# Sequence changes in a minibinder against a Sporosarcina STAS domain protein

The target is a STAS domain-containing protein from Sporosarcina, and the sequence shown may be one domain of it. The binding site consists of a helical segment and the loops on either side.

Target sequence: MNQIKEIEQLKATIAKYEEIISETSVPIITSIIDNTILLPIVGYIDKERMERIRTKVLEYAGEHRNTEAAVFDFSSIRLSDEEGLEMLTLELQLMQSELQLMGIRPIMVGFTPPFVRQMVSSGVSSEVESYANFKAALQTLMGEKGLSFSKD

Starting minibinder, 78 residues: GYLEAYLIDENGEEVTELLEIEDITLTPAQFENTFRLYYYASGYYLDDPEVNSLVVRYVDDDGVEYIKTRPLPGRPPN

Here is the predicted structure of the unmutated complex.
């Protein structure tokens, strides 16, 4: 039996699963507001997933050079413990810095009170632009562009 | 300095502690940002009818107190 071929086939299978995980774990949604993307983050989150989110957003921004804002919704995340909160806080700081260097406005919505506690306790004094939810963030962005959500 | 954040009922009684930190230094802007972050996160508590308002209190190293209180969305003033 050719062990080299079996190893190559296993590597190809692993690469395919990694691609599927990457595509399904970081949804990027274009919005009706020009040059703005939405990222609903749902489920368990760890360092590896945050790294995938960061990589995917930066790749998207490189392919769509007109990207001006990215809105991240953390309202449905699950964290296993306090180490997860600390890790998430540090990864958010890194992602904000990288996006700002690219001229992309990072906006965060849906923070839970335990997450805010971790941000304050960690001495994170970054100027986090945040709103209660996607609706509030989009209303602010639309107002800046002279648009509005109207019932009539 | 000293920083705390908590939720009160309509009578001003504390019902939930959110944060208590000793040996922290905040600028006025950082204090306002802390209040804003907690106020936006307060939507998490709107299903609890006992919860009325958010309080954030900071006492700096000179003993100067900064305190801000605001009813959560849809709650009456206390």
């Amino acid at each position: 039996m050719n062990q080299i071929k079996e190893i190559e086939q296993l590597k190809a299978t692993i690469a395919k699963y990694e691609e599927i995980i990457s595509e399904t774990s970081v949804p990027i949604i274009t919005s009706i507001i020009d040059n703005t993307i939405l990222l609903p983050i749902v489920g368990y989150i760890d360092k590896e997933r945050m790294e995938r989110i960061r990589t995917k957003v930066l790749e998207y921004a490189g392919e769509h050079r007109n990207t001006e804002a990215a809105v991240f919704d953390f309202s449905s995340i699950r964290l296993s413990d306090e180490e997860g909160l600390e890790m998430l806080t540090l990864e958010l700081q890194l992602m904000q810095s990288e996006l700002q260097l690219m001229g992309i406005r990072p906006i965060m919505v849906g923070f839970t009170p335990p997450f805010v506690r971790q941000m304050v306790s960690s001495g994170v004094s970054s100027e986090v632009e945040s709103y209660a939810n996607f609706k509030a963030a989009l209303q602010t962005l639309m107002g800046e562009k002279g648009l509005s959500f109207s019932k009539d | 300095g000293y920083l705390e954040a908590y939720l009160i009922d309509e009578n001003g009684e504390e019902v939930t502690e959110l944060l208590e930190i000793e040996d922290i230094t905040l600028t006025p802007a950082q204090f306002e940002n802390t209040f804003r972050l907690y106020y936006y996160a307060s939507g998490y508590y709107l299903d609890d009818p006992e919860v009325n308002s958010l309080v954030v209190r900071y006492v700096d190293d000179d003993g100067v107190e900064y305190i801000k209180t605001r009813p959560l969305p849809g709650r009456p003033p206390n």

All structures and binding effects described here are computed, and none has been measured.

The target's helix presents P113, V116, R117 and V120, with F111 and T112 in the loop before it and S125 to A132 in the loop after it. The binder lays its first helix across this surface, making contact through Q30, R36, L37, Y38, Y40, A41, Y44 and Y45. Its second strand adds L19 and I21. Each candidate is built from the running best, which at first is the starting design.

## Candidate 1: R36→Y/L37→I

Introducing R36→Y/L37→I is predicted to lower binding sharply. In the starting helix, R36 hydrogen-bonds to the backbone of target S130, and L37 rests against target F111 and V116. The candidate cannot be placed reliably on the target, so its new contacts are unknown. Isoleucine branches closer to the backbone than leucine and may fit that hydrophobic patch poorly, but either change could be responsible. Both are dropped.

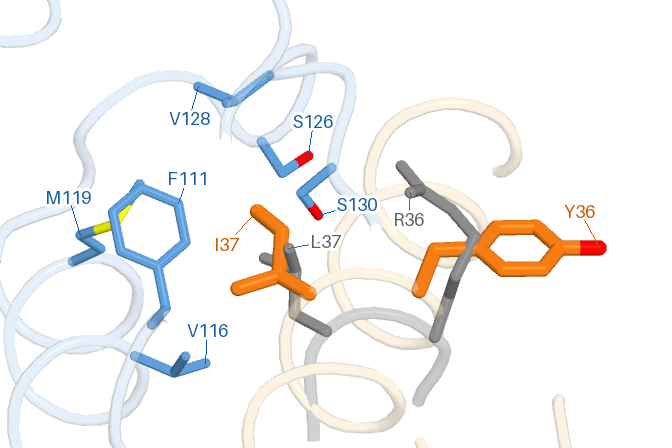
R36→Y and L37→I near target F111, V116 and S130, with old side chains in gray, new ones in orange and target residues in blue. The close-ups each come from a single predicted structure, whose polar contacts are dashed; the text counts only contacts that most of the models share.

## Candidate 2: L3→W/Q30→F

With the running best as the baseline, L3→W/Q30→F greatly lowers predicted affinity. L3, on the binder's first strand, only grazes target V120, while Q30 on the helix lies against target S125. No dependable bound structure emerges with the two aromatic rings. Their bulk might disturb the binder's fold or its approach to the polar loop, and neither is kept.

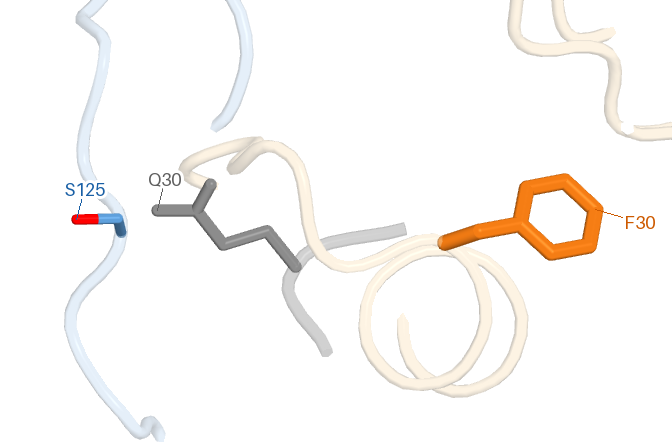
Q30→F beside target S125, with the candidate overlaid on the earlier design's pose.

## Candidate 3: L18→Y/N33→S

The computed binding call for L18→Y/N33→S is a large loss. L18 on the second strand brushes target P113 and R117, and N33 on the helix lightly meets target S126 and V128. The candidate's placement is uncertain, and such faint starting contacts do not explain the size of the loss. The starting design stays.

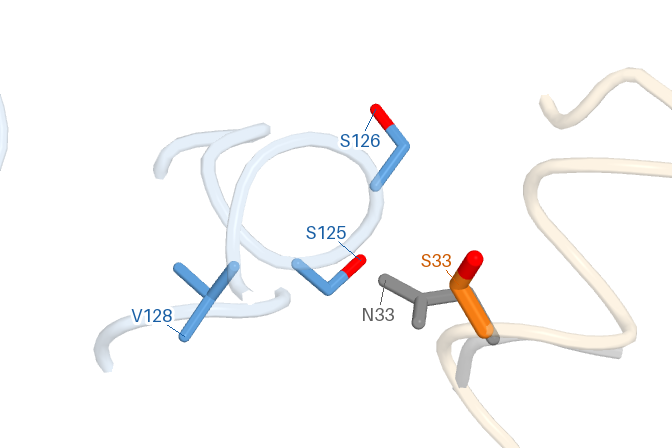
N33→S beside target S125, S126 and V128.

## Candidate 4: R36→F/L37→R

R36→F/L37→R, applied to this binder, is predicted to yield a much looser complex. Phenylalanine cannot supply the side-chain hydrogen bond that R36 gives target S130, and arginine brings a charge to the position that faces target F111 and V116. Burying an unpaired charge is usually costly, though without a trustworthy model of the complex this remains an inference. The pair is set aside.

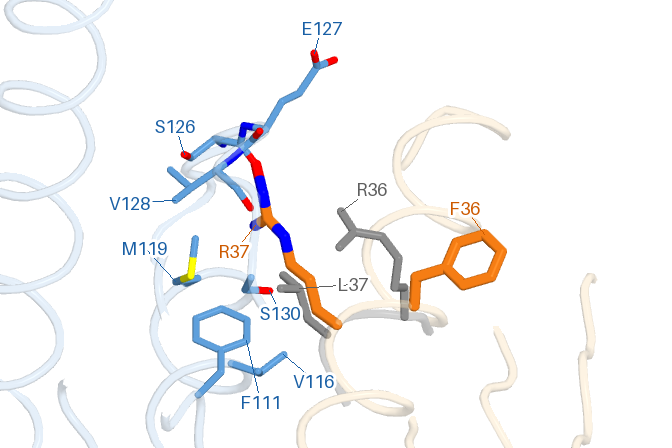
R36→F and L37→R near target F111, V116, M119 and S130.

## Candidate 5: L19→F/L37→V

Introducing L19→F/L37→V is expected to weaken binding severely. L19 on the strand lies against target R117 and V120, where phenylalanine would need more room. Valine at binder position 37 may fall short of target F111 and V116. No clear binding arrangement is available to test either idea, and neither change carries forward.

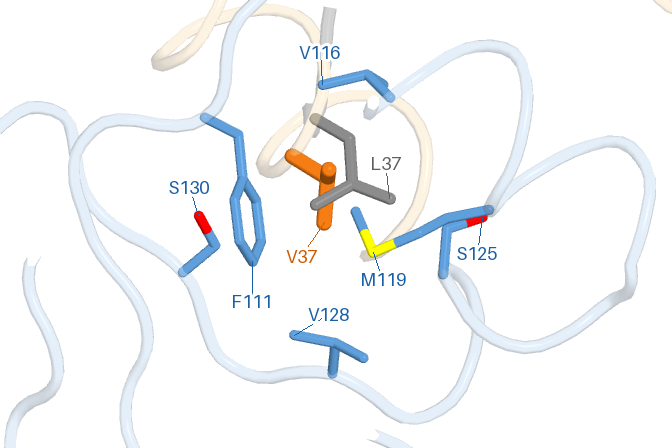
L37→V among target F111, V116, M119 and V128.

## Candidate 6: Y40→M

Against the running best, Y40→M keeps predicted affinity near baseline. Methionine covers the same target loop residues as tyrosine: S130, Y131 and A132. Elsewhere, binder I21 leaves target V120, and binder Y38 loses its hydrogen bond to the backbone of target R117. This helix position appears not to need an aromatic ring, but methionine offers no advantage and is not adopted.

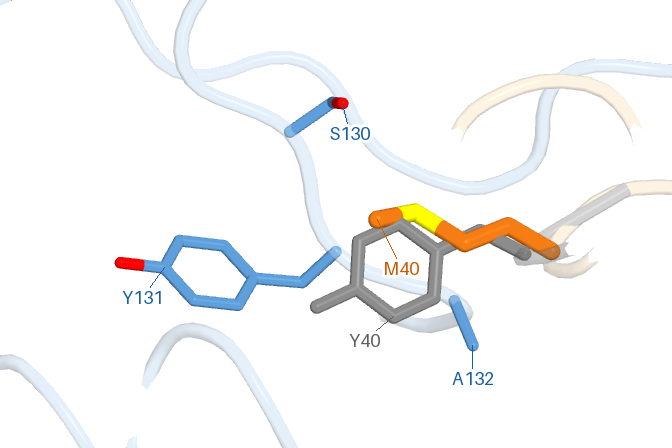
Y40→M against target S130, Y131 and A132.

## Candidate 7: R36→L

The predicted binding call for R36→L is essentially no change. Leucine gives up the hydrogen bond to the backbone of target S130 and finds no lasting contact of its own, so that bond seems dispensable. This casts suspicion on the L37 changes in candidates 1 and 4, although aromatic rings at position 36 could carry their own cost. R36 stays.

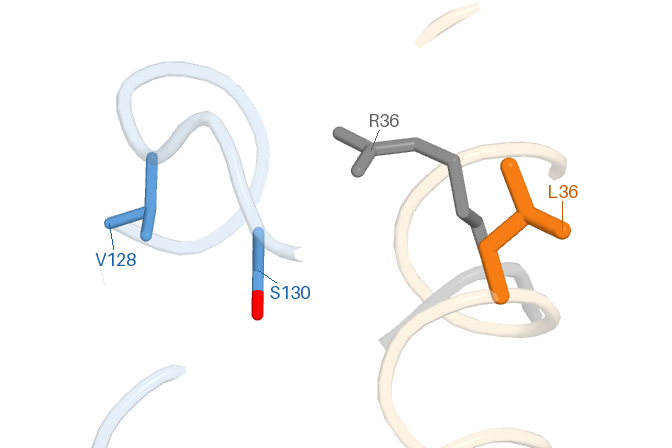
R36→L near target V128 and S130.

## Candidate 8: I21→F/Y38→H

Applying I21→F/Y38→H yields a far looser binder in the prediction. I21 on the strand sits against target V120 and S121. Y38 on the helix leans on target V116 and hydrogen-bonds to the backbone of R117. The candidate has no reliable bound position. Histidine may be too short to do tyrosine's job, or phenylalanine may crowd the target helix. Both are discarded.

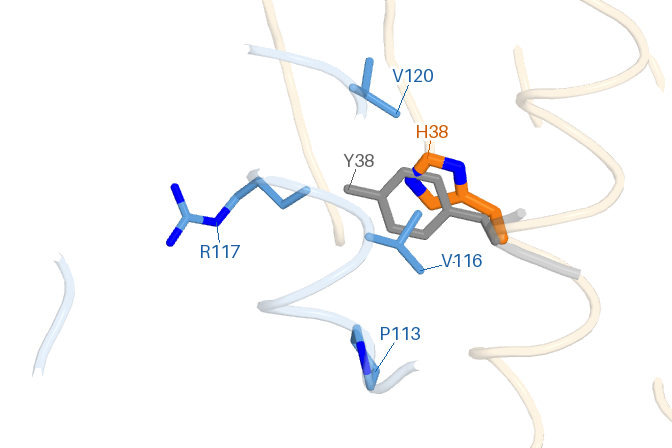
Y38→H beside target P113, V116, R117 and V120.

## Candidate 9: L19→A/Y40→I

Introducing L19→A/Y40→I is predicted to raise binding. Alanine gives up leucine's hold on target R117 and V120, while isoleucine keeps tyrosine's contacts with target S130, Y131 and A132.

The neighbors rearrange. On the binder's strand, L18 now meets target P113, I21 trades target S121 for R117, and I24 reaches target V120. On its helix, Y44 and Y45 leave target P113. A smaller residue at position 19 may let the strand settle closer, but the effects of the two changes cannot be separated. This candidate becomes the running best.

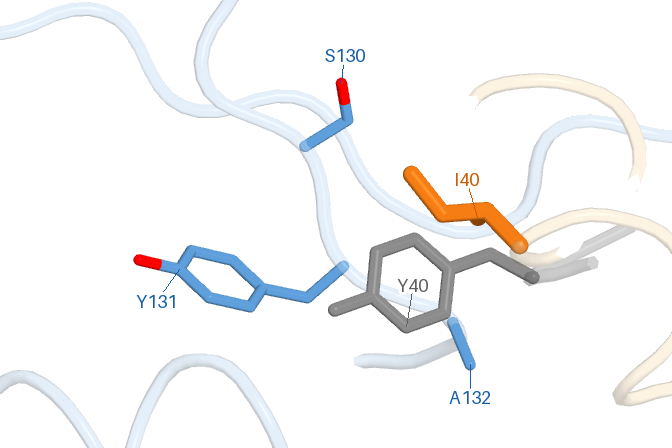
Y40→I against target S130, Y131 and A132.

## Candidate 10: I40→N

With the new running best as the baseline, I40→N raises modelled affinity. Asparagine still touches target Y131 and A132, and it hydrogen-bonds to the backbone of S130, where isoleucine could only pack. Loops often leave backbone groups free for a small amide to pair with. That bond plausibly accounts for the gain, which comes even though binder L37 and Y44 lose contact with target F111. N40 carries forward.

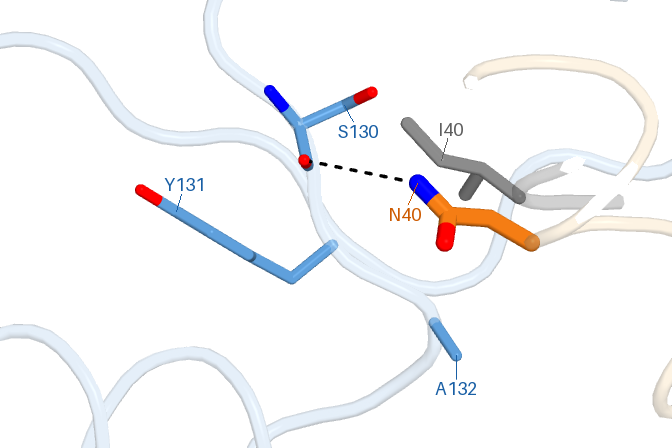
I40→N against target S130, Y131 and A132.

## Candidate 11: S42→L

The computed call for S42→L is no real change in binding. Serine at this helix position has no persistent target contact, and leucine only skims target P113. Binder A41 shifts from target P113 to F111, and binder Y44 loses its packing and backbone hydrogen bond at target G110. The added hydrophobic surface seems to find little to cover, so the running best keeps S42.

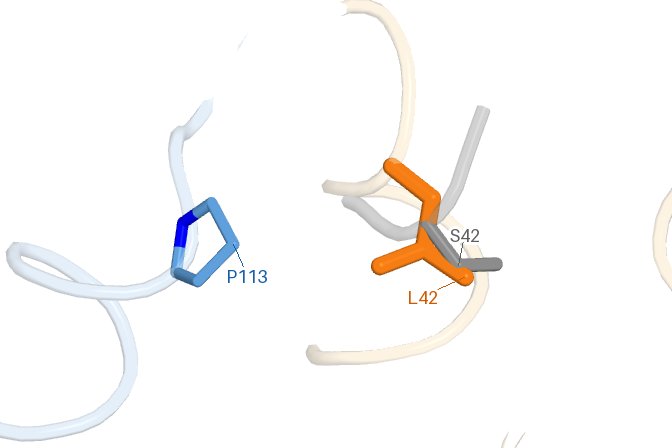
S42→L near target P113.

## Candidate 12: N33→Q/Y44→Q

N33→Q/Y44→Q yields a binder predicted to be about equivalent to the running best. Q33 keeps the contact that N33 now makes with target S126 and adds a hydrogen bond to the backbone of V128. Binder L37 also regains target F111. Further along the helix, Y44 had bonded to the backbone of target G110 and rested on G110 and T112, whereas Q44 merely grazes F111, T112 and P113. A gain and a loss may be cancelling, and the pair is not adopted.

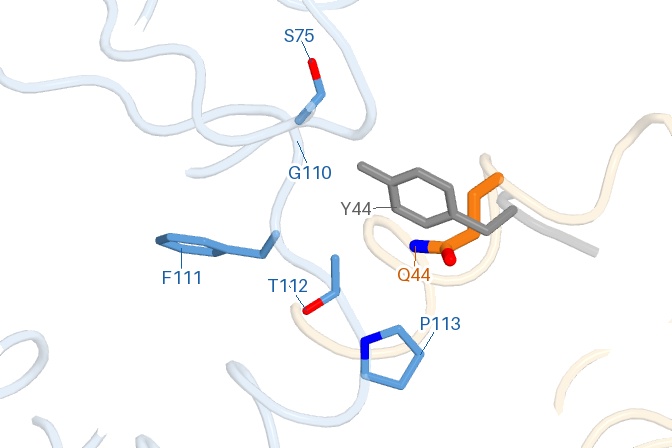
Y44→Q near target G110, F111, T112 and P113.

## Candidate 13: Y38→F

Introducing Y38→F is expected to leave binding intact. Removing the hydroxyl removes the hydrogen bond to the backbone of target R117. The ring stays on target V116 and now lies against R117 in place of P113, while binder I21 regains target S121. Ring packing may therefore matter more here than the bond. Y38 is retained.

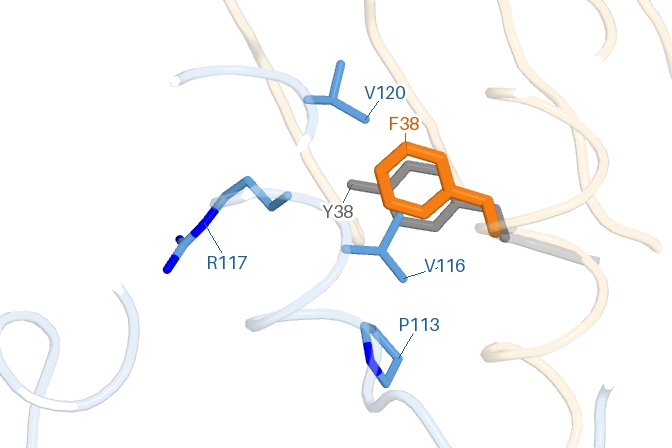
Y38→F beside target P113, V116, R117 and V120.

## Candidate 14: A19→S/N40→W

Relative to the running best, A19→S/N40→W lowers predicted affinity steeply. A19 touches target R117 in the running best, and serine does the same. Tryptophan covers target S130, Y131 and A132 but lacks asparagine's bond to the backbone. Binder N33 and L37 also lose target S126 and S125, respectively, and binder Y38 loses its bond to target R117. The large ring may push the helix away from the loop, although serine could contribute too. Neither change is kept.

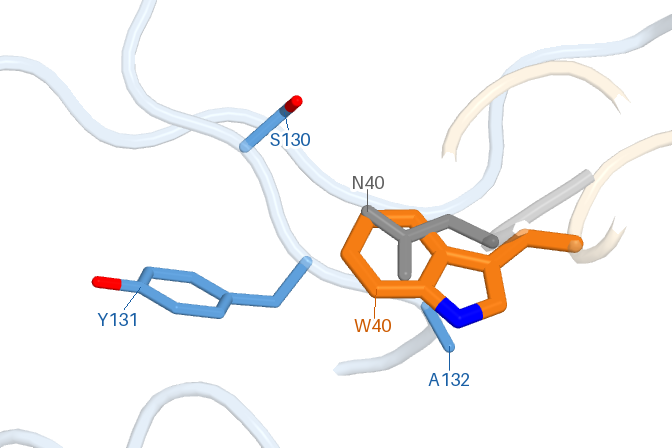
N40→W against target S130, Y131 and A132.

## Candidate 15: A19→M/L37→F

The modelled binding call for A19→M/L37→F is a large loss. Methionine keeps alanine's contact with target R117. Where L37 meets target V116 and S125, phenylalanine spreads across V116, M119, V128 and S130, and binder Y44 and Y45 return to target P113.

However, binder L18, I21 and I24 lose the strand contacts gained in candidate 9. Extra bulk at either position may wedge the strand away, so a side chain that touches more of the target need not improve the whole interface. The running best stands.

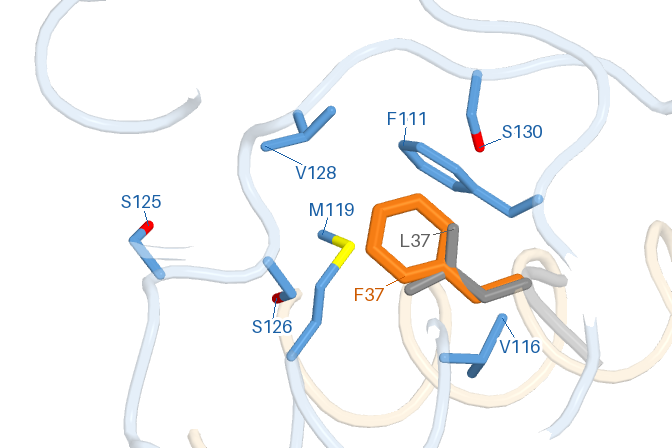
L37→F among target V116, M119, S125, V128 and S130.

## Candidate 16: N33→Q/S42→L

N33→Q/S42→L, applied to the running best, is predicted to yield a tighter binder. Glutamine exchanges asparagine's packing on target S126 for hydrogen bonds to the backbone of S125 and V128. Like serine, L42 makes no lasting target contact. Binder L37 gains target V128, and binder N40 adds packing on target S130. As in candidate 11, binder A41 moves from target P113 to F111, and binder Y44 lets go of target G110.

Because S42→L alone is neutral, the gain points to Q33, whose extra methylene probably helps its amide reach the loop backbone. The benefit may depend on context, since N33→Q/Y44→Q shows none. Both changes are kept.

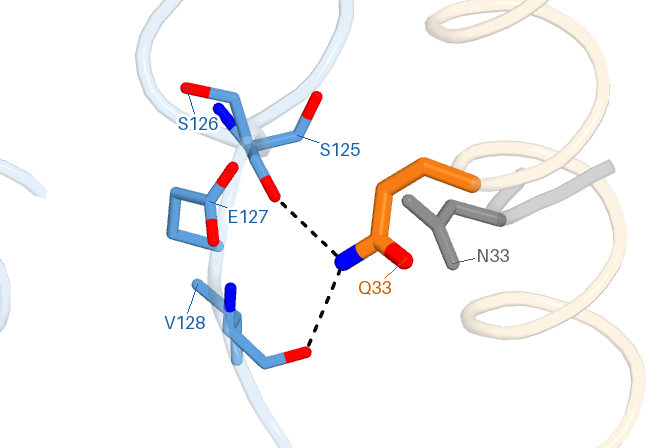
N33→Q beside target S125, S126, E127 and V128.

## The design with L19→A/N33→Q/Y40→N/S42→L

Candidate 16 is the best overall. Its predicted binding is far better than the starting design's, and its interface is modelled with confidence.

Final sequence: GYLEAYLIDENGEEVTELAEIEDITLTPAQFEQTFRLYYNALGYYLDDPEVNSLVVRYVDDDGVEYIKTRPLPGRPPN

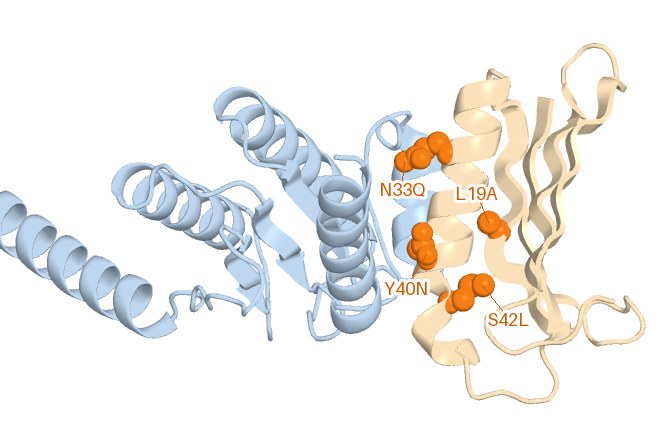
The whole final complex, with the target in pale blue, the binder in pale orange and the side chains that differ from the start as orange spheres.

## What this target wants from a binder

The predictions favor a hydrophobic center of moderate size. Binder L37 sits among target F111, V116, M119, S125 and V128, and every candidate that replaces it fares much worse, though always alongside a second change. Next to it, either tyrosine or phenylalanine at position 38 covers target V116, and the small A41 fits against target F111 and T112.

Along the target's loop, they favor amides that reach the backbone: binder Q33 for target S125 and V128, and binder N40 for target S130. On the binder's strand, they favor alanine at position 19, with L18, I21 and I24 lying across target P113, R117 and V120, and the backbone of binder E20 hydrogen-bonding to R117. Binder positions 36 and 42 each tolerate leucine and appear to carry little of the interface.

The paired losses suggest avoiding a charged, beta-branched or aromatic residue at binder position 37, tryptophan at 40 and added bulk on the strands. Overall, predicted binding is strongest when the binder's helix and strand both rest on the target and its polar side chains pair with the loop backbone.